Scientist: The target is the transcriptional repressor NrdR, with this sequence: MRCPKCQHNGTRVLDSRPSDESRSIKRRRECEKCLQRFTTYETVEERPLLIIKKDGMREEFSSDKMLRGLVRACEKRPVPLETLEKMVLDVERTLRNEGKQEVRSQDVGELVMERLAKIDDVAYVRFASVYRQFKDINVFIKELTELMNKN

The starting minibinder has this sequence: GWKIEIIKTIEVDGQEVYVLKFYNEDDDYPSDEDREYILIVAFYEDGILKVDVNDDEGNYTDDEQNEIARKLYRKLYKRLQ

A model of the two together, with the target as the first chain:
Amino acid sequence: MRCPKCQHNGTRVLDSRPSDESRSIKRRRECEKCLQRFTTYETVEERPLLIIKKDGMREEFSSDKMLRGLVRACEKRPVPLETLEKMVLDVERTLRNEGKQEVRSQDVGELVMERLAKIDDVAYVRFASVYRQFKDINVFIKELTELMNKN
Amino acid sequence: GWKIEIIKTIEVDGQEVYVLKFYNEDDDYPSDEDREYILIVAFYEDGILKVDVNDDEGNYTDDEQNEIARKLYRKLYKRLQ
Repeated sequence: MRCPKCQHNGTRVLDSRPSDESRSIKRRRECEKCLQRFTTYETVEERPLLIIKKDGMREEFSSDKMLRGLVRACEKRPVPLETLEKMVLDVERTLRNEGKQEVRSQDVGELVMERLAKIDDVAYVRFASVYRQFKDINVFIKELTELMNKN
Repeated sequence: GWKIEIIKTIEVDGQEVYVLKFYNEDDDYPSDEDREYILIVAFYEDGILKVDVNDDEGNYTDDEQNEIARKLYRKLYKRLQ
């Protein structure tokens, strides 16, 4: 690694410790030539997760945006905020573990609906009614009845 | 399993608004929990206007439910324009 002061390509590690809840490794380094000390952080490389919307536009996955939508779906429901925060992390992890850099918005919505169905039936219906864009009452009743009984 | 019924249809500003009940028919699901919920739905152009009314205690009369539905529909309809 190059020294930030003299650009010599050679440093030694004086100390290494977990940082940021073990998400990174903090290393104290010393240049072998000029003895300048500096700190580096080693983290796992994380690529952007892109959501392909129905119109073909791409949007970066946002955990905050997803959480806000879930909070809205759970309005006046006895669902703790922590439960929703854990769900967002689980959905993001699931999508990243599939190894794809781009995912369809409908696939993301299905993962969310699958998890909501296990938490609160009203929140699930609220989310599905906005997400699926039903066109008439008979289609709405038919499809939501099927979704609610899929377990 | 779960069922969804149209309880009533009301008219708000020339638009049909459906009051739905969804409930679970299974005697053991959920035990001692609310097995029914009220959902208010209207359609505009190619979308849904949704309003959710949950009367956990069942204390609203039909007239009170209708008034709640009208107020919520007007509030949400403006937001979806």

Colleague: Every structure and outcome here is predicted by computation, and none is measured.

Scientist: The first edit is Phe22Leu, on the binder's second strand, where the ring rests against target Val125 and Met148. How does it fare?

Colleague: It ranks far higher and becomes the parent. Leu22 keeps the Met148 contact, while binder Leu49, Val51 and Val53 gain contacts with target Phe134, Phe140 and Val125, respectively. Binder Tyr29 loses its hydrogen bond to target Asp121. The smaller hydrophobic side chain probably lets the fourth strand settle against the target.

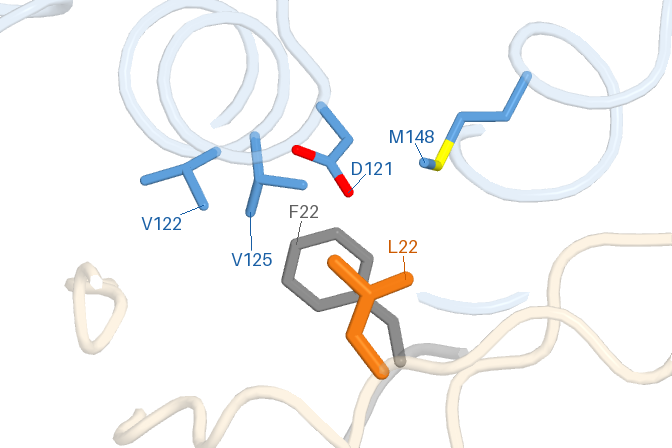
Phe22Leu, with the old side chain gray, the new one orange, and target Asp121, Val122, Val125 and Met148 blue. Dashes in these pictures mark polar contacts in a single prediction; the text counts only contacts that most of the models share.

Scientist: What about Asp55Leu? This loop aspartate lies against target Lys76 and has a backbone hydrogen bond with Arg77.

Colleague: The variant ranks far lower, so Asp55 stays. Leucine meets target Val122 instead, and binder Leu39 replaces Val53 against target Val125. The salt bridge from binder Lys75 to target Glu75 also goes. A hydrophobic side chain seems poorly suited to the target's basic loop.

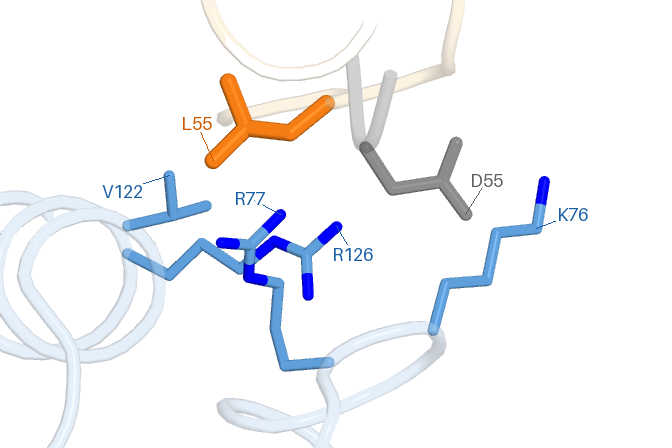
Asp55Leu with target Lys76, Arg77, Val122 and Arg126.

Scientist: On the fourth strand, Ile48 touches target Gln133 and Lys135. What does Ile48Asn do?

Colleague: It ranks about the same and is not kept. Asn48 hydrogen-bonds to target Lys135, while binder Lys75 loses its salt bridge. With polar neighbors, a hydrogen bond may substitute for packing.

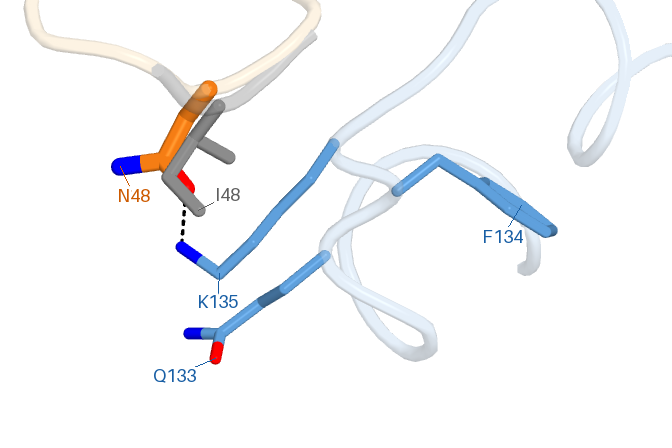
Ile48Asn with target Gln133, Phe134 and Lys135.

Scientist: Leu22Trp puts a large ring where leucine meets target Met148. Where does that rank?

Colleague: Far lower, and Leu22 remains. The prediction cannot place this binder reliably. Since leucine also outranks phenylalanine, the site probably has little room for aromatic bulk.

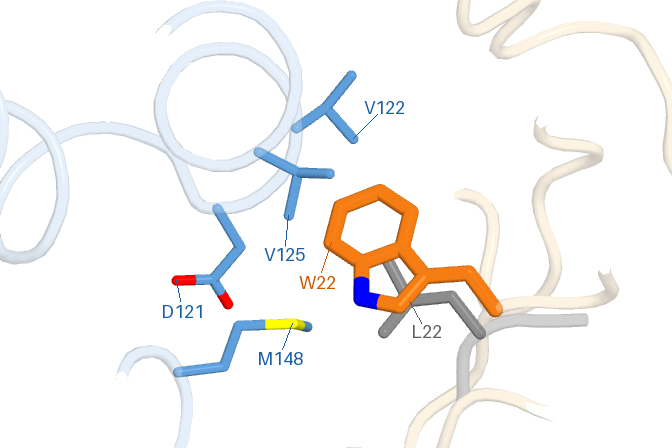
Leu22Trp with target Asp121, Val122, Val125 and Met148.

Scientist: Asp55Asn swaps the acid beside target Lys76 and Arg77 for an amide. What happens?

Colleague: It ranks far lower, with no dependable binding arrangement, and is dropped. Asparagine has nearly the same shape as aspartate, which suggests that the negative charge matters beside these basic residues.

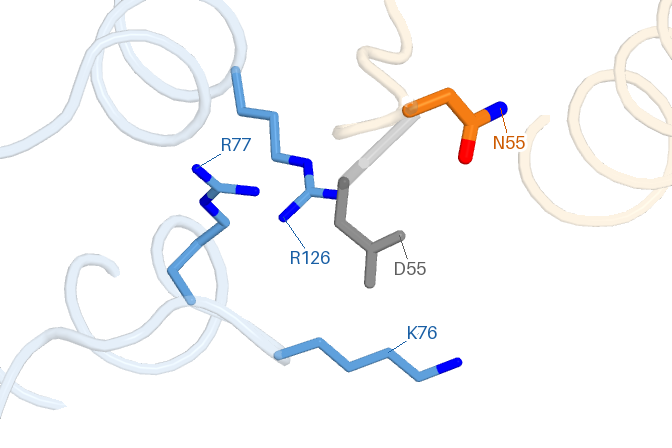
Asp55Asn laid onto the parent's pose, with target Lys76, Arg77 and Arg126.

Scientist: And Leu22Asn, which makes the side chain against target Met148 polar?

Colleague: That ranks far lower, leaving the parent in place. No convincing complex emerges. An amide is costly to bury without hydrogen-bond partners, and that may be the trouble against methionine.

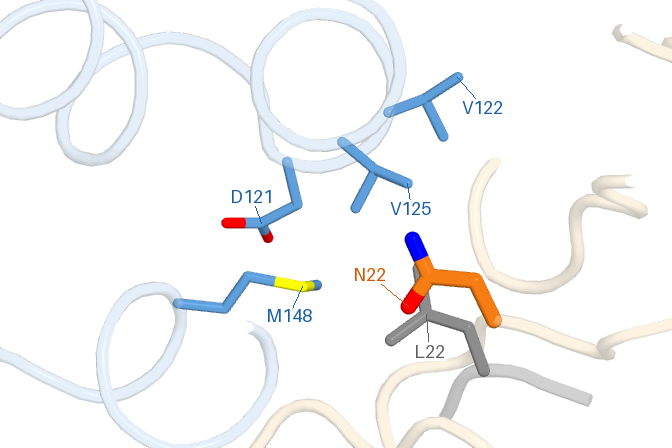
Leu22Asn with target Asp121, Val122, Val125 and Met148.

Scientist: Tyr44, on the third strand, has no consistent contact with the target. How does Tyr44Gln compare?

Colleague: It ranks roughly level, so tyrosine stays. Gln44 hydrogen-bonds to the backbone of target Lys135, but binder Lys75 and Arg79 both lose salt bridges with target Glu75. The gain and losses may offset each other.

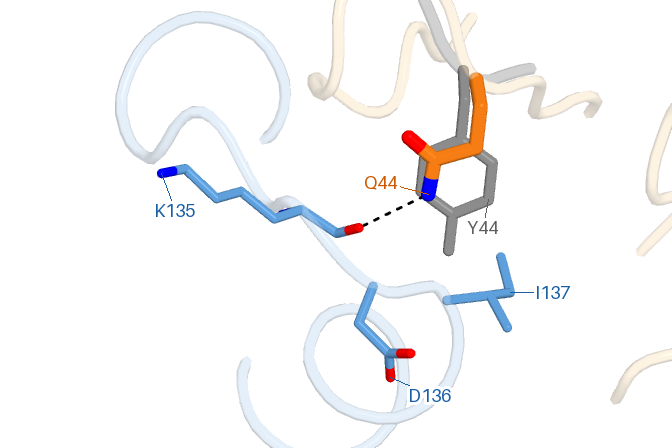
Tyr44Gln with target Lys135, Asp136 and Ile137.

Scientist: In the binder's helix, Lys75Tyr replaces a lysine that forms a salt bridge with target Glu75. Does the ranking move?

Colleague: Hardly at all, and the edit is not carried forward. Tyr75 hydrogen-bonds to the same glutamate, while binder Arg79 loses its bridge to it. These charge pairs appear to be dispensable.

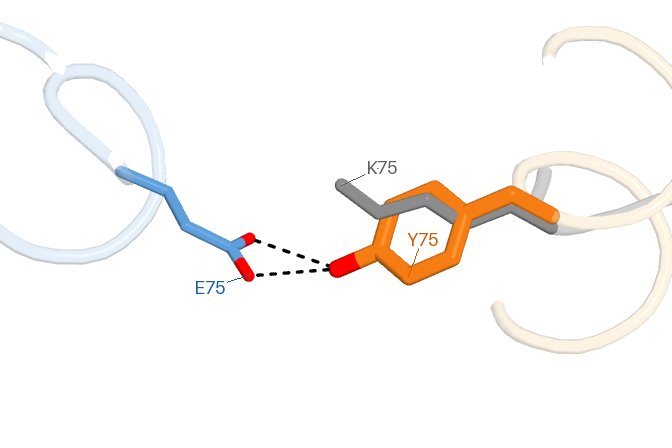
Binder edit Lys75Tyr with target Glu75.

Scientist: What does Tyr44Leu do at that third-strand tyrosine with no regular target partner?

Colleague: It ranks far lower and is set aside. Leucine finds no regular partner either. Binder Tyr29 regains its hydrogen bond to target Asp121, but binder Asp55 loses its backbone bond with target Arg77, and binder Arg79 its salt bridge. Since glutamine is tolerated, a polar group may matter here, though the local contacts don't explain the drop.

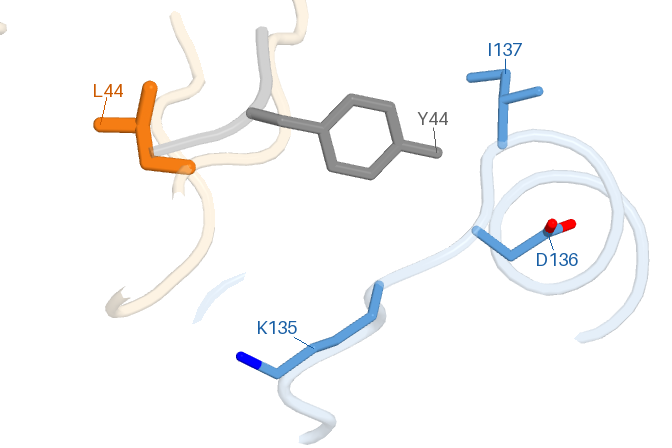
Tyr44Leu with target Lys135, Asp136 and Ile137.

Scientist: Asp55Ser offers a small hydroxyl where aspartate meets target Lys76 and Arg77. How does it rank?

Colleague: Far lower than the parent, which stands. The binder's placement becomes uncertain. Serine can form hydrogen bonds, but as with asparagine, polarity apparently cannot replace charge.

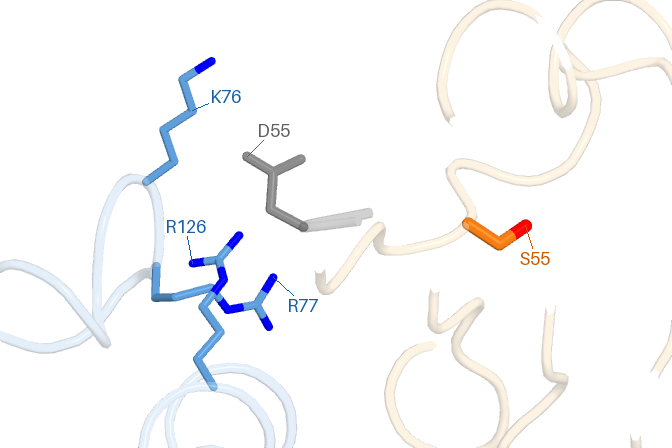
Asp55Ser laid onto the parent's pose, with target Lys76, Arg77 and Arg126.

Scientist: Its loop neighbor Asp56 only grazes target Arg77. What comes of Asp56Arg?

Colleague: The variant ranks far lower and is not kept. There is no trustworthy complex to inspect, but reversing the charge could bring repulsion from the target's basic loop.

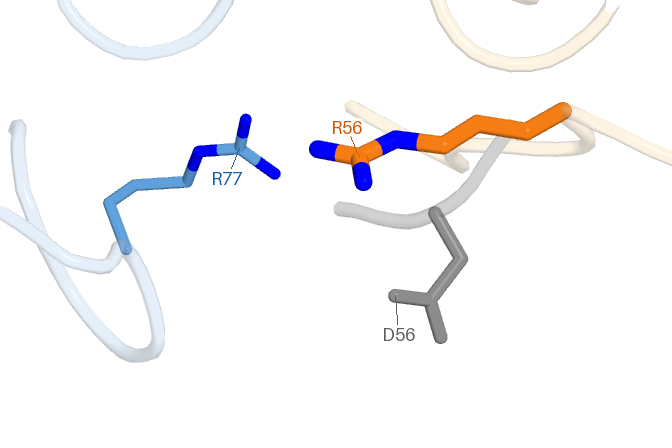
Asp56Arg laid onto the parent's pose, with target Arg77.

Scientist: Ile40, on the third strand, makes no lasting contact with the target in this parent. What about Ile40His?

Colleague: The rank is essentially unchanged, and Ile40 stays. Histidine makes no lasting contact either, but the binder shifts. Its Phe43 now meets target Phe134 and Phe140, and its Tyr44 meets target Arg72. Binder Trp2, Leu49 and Val51 lose their packing against target Asp121, Phe134 and Ser129, respectively. It looks like an even trade.

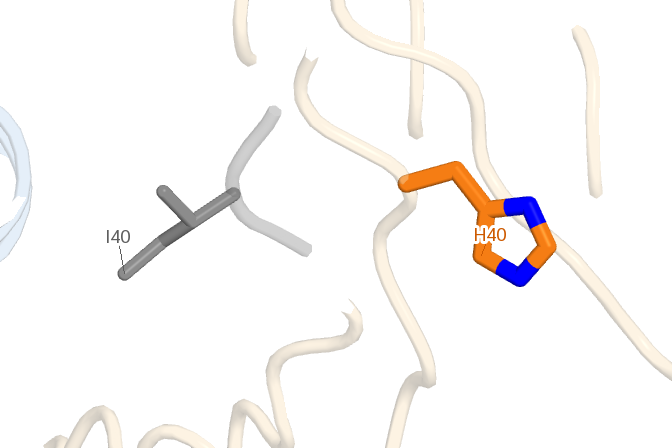
Ile40His, with the parent laid onto the new pose and no target residue close enough to draw.

Scientist: Val51Phe enlarges a fourth-strand residue that sits against target Ser129 and Phe140. How does it do?

Colleague: It ranks alongside the parent and is not adopted. The ring keeps both contacts and adds target Val125 and Phe134, while binder Arg79 loses its salt bridge. There seems to be room here, but filling it brings no predicted advantage.

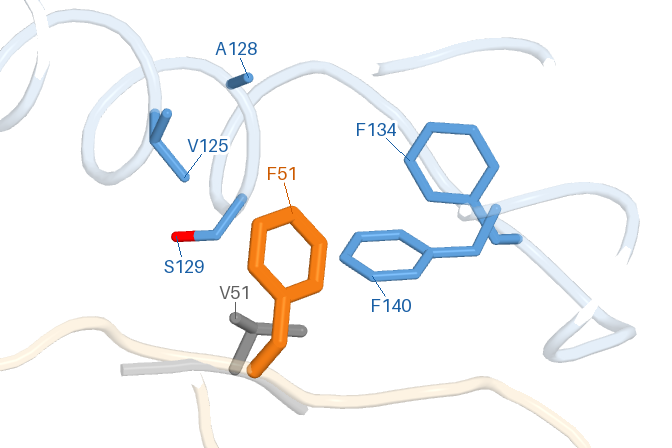
Val51Phe with target Val125, Ala128, Ser129, Phe134 and Phe140.

Scientist: Asp56Thr puts a neutral residue where aspartate brushes target Arg77. What is the result?

Colleague: It ranks far lower, so aspartate remains. Thr56 has no stable target contact, binder Asp55 loses its contacts with target Lys76 and Arg77, and binder Lys75 loses its salt bridge. Together with the arginine variant, this suggests that Asp56 supports the loop's shape or charge despite touching so little.

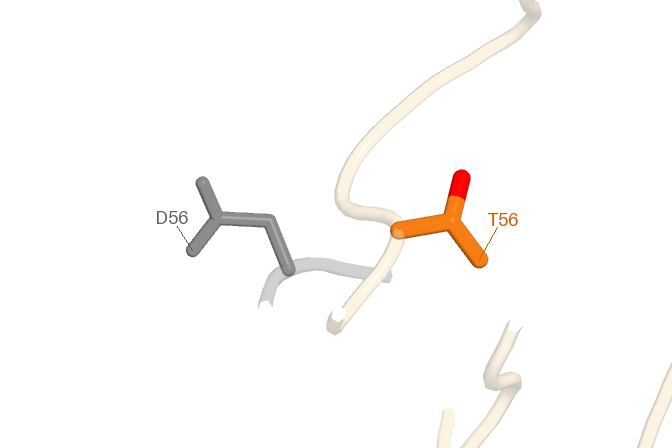
Asp56Thr, with the parent laid onto the new pose and no target residue near enough to draw.

Scientist: How about Leu22Gln, a longer amide at the contact with target Met148?

Colleague: Glutamine ranks far lower and is dropped. The prediction settles on no clear placement. With both amides and both aromatics below leucine, this position seems to need a hydrophobic side chain of moderate size.

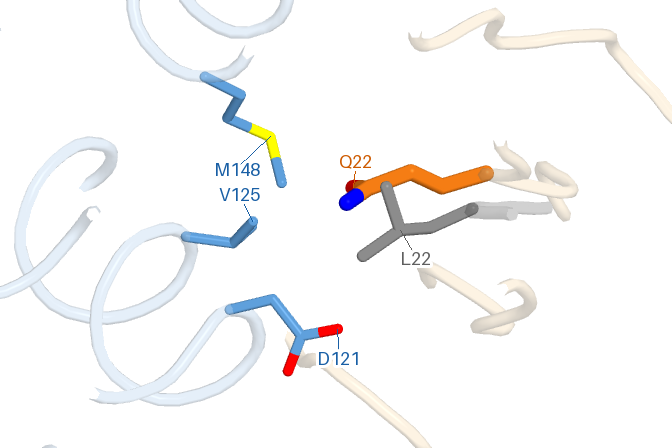
Leu22Gln laid onto the parent's pose, with target Asp121, Val125 and Met148.

Scientist: On the fourth strand, Val53 touches target Val122 and Val125 and has a backbone hydrogen bond with Arg126. What does Val53Ala do?

Colleague: It ranks higher and becomes the parent. Ala53 keeps the backbone bond and gives up both valine contacts, while binder Ile40 now reaches target Val125. Trimming the side chain may let the sheet fit more closely against the target helix.

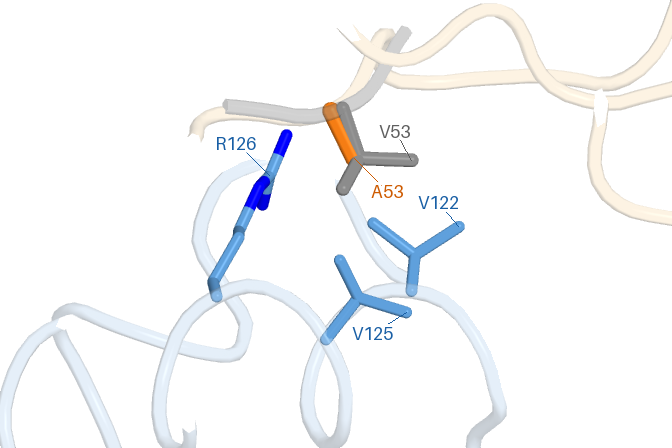
Val53Ala with target Val122, Val125 and Arg126.

Scientist: Ile38Asn changes a third-strand residue resting on target Val122. Where does it land?

Colleague: This variant ranks higher and takes over as the parent. Asn38 still touches target Val122, and binder Leu22 now does too. Removing a side chain that branches near the backbone may ease the fit, but no new hydrogen bond explains a preference for the amide.

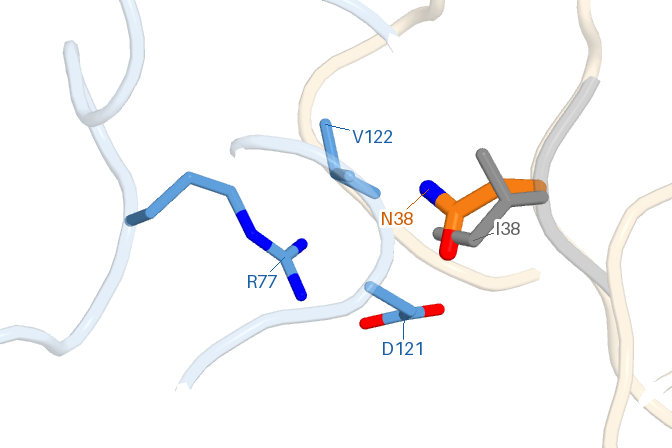
Ile38Asn with target Arg77, Asp121 and Val122.

Scientist: In this parent, Arg79 in the binder's helix has no persistent target contact. What about Arg79Lys?

Colleague: It ranks about the same, and arginine stays. Lysine has no persistent contact either, so a swap that preserves the charge probably changes little.

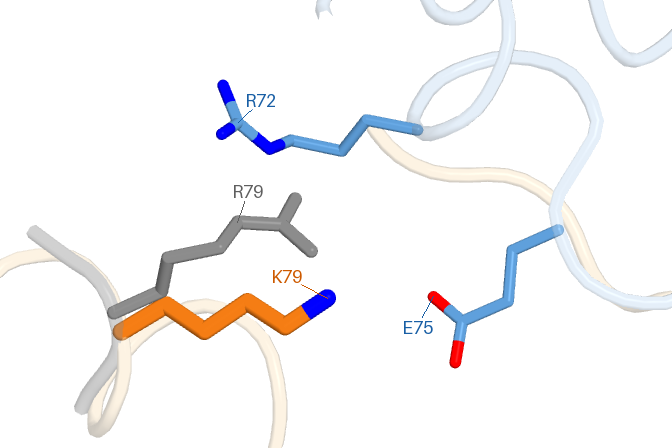
Arg79Lys with target Arg72 and Glu75.

Scientist: Binder Asp55 now forms salt bridges with target Lys76 and Arg126, besides lying against Lys76 and keeping its backbone bond with Arg77. How does Asp55Ser fare in this parent?

Colleague: It ranks far lower and is not kept. Ser55 only skims target Arg77, and the binder moves. Its Leu20, Tyr37 and Leu39 pick up target Phe140, Val122 and Val125, respectively. Meanwhile binder Leu22 leaves target Asp121 and Val122, and binder Asn38 leaves Val122. The carboxylate probably helps hold the whole binder in position.

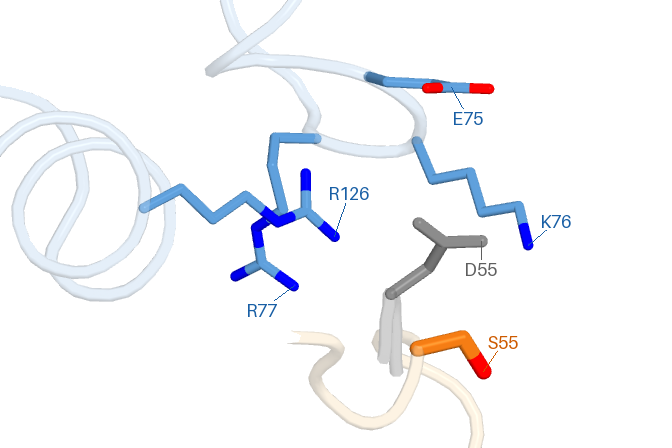
Asp55Ser with target Glu75, Lys76, Arg77 and Arg126.

Scientist: Which design is best overall?

Colleague: The one carrying Phe22Leu, Val53Ala and Ile38Asn. It ranks far higher than the start, and its interface is predicted with confidence. Its sequence is: GWKIEIIKTIEVDGQEVYVLKLYNEDDDYPSDEDREYNLIVAFYEDGILKVDANDDEGNYTDDEQNEIARKLYRKLYKRLQ

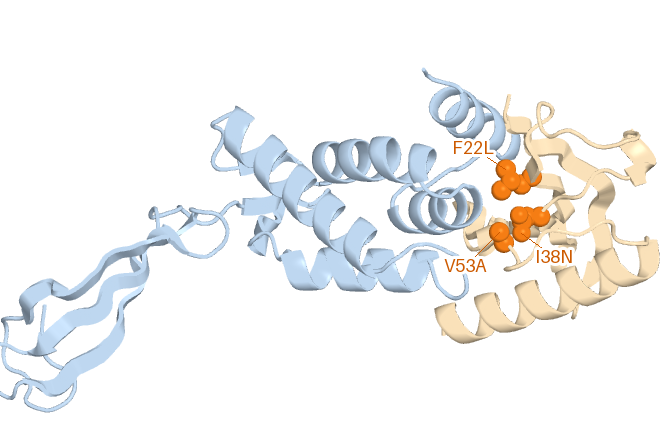
The final complex, with the target pale blue, the binder pale orange, and the side chains changed by Phe22Leu, Ile38Asn and Val53Ala as orange spheres.

Scientist: So what does this target want from a binder?

Colleague: The predictions favor a largely hydrophobic sheet against the target's helices. Binder Trp2, Ile4, Ile6, Tyr18 and Leu20 together cover target Ile137, Ile141, Leu144 and Met148. On the fourth strand, Leu49, Val51 and Ala53 make backbone hydrogen bonds with target Phe134, Ser129 and Arg126, and binder Asp52 forms a salt bridge with that arginine. Most of these positions are never varied, so their importance is inferred from the modelled contacts.

Around target Val122, Val125 and Met148, the predictions favor modest side chains on the binder: leucine at 22, alanine at 53 and asparagine at 38. Near target Lys76, Arg77 and Arg126, they favor an acidic loop with aspartate at both 55 and 56. Binder positions 40, 48, 51, 75 and 79 each tolerate the one alternative tried, without benefit.

For predicted binding, avoid aromatics or amides at binder position 22, leucine at 44, and the loss of the negative charge at either 55 or 56.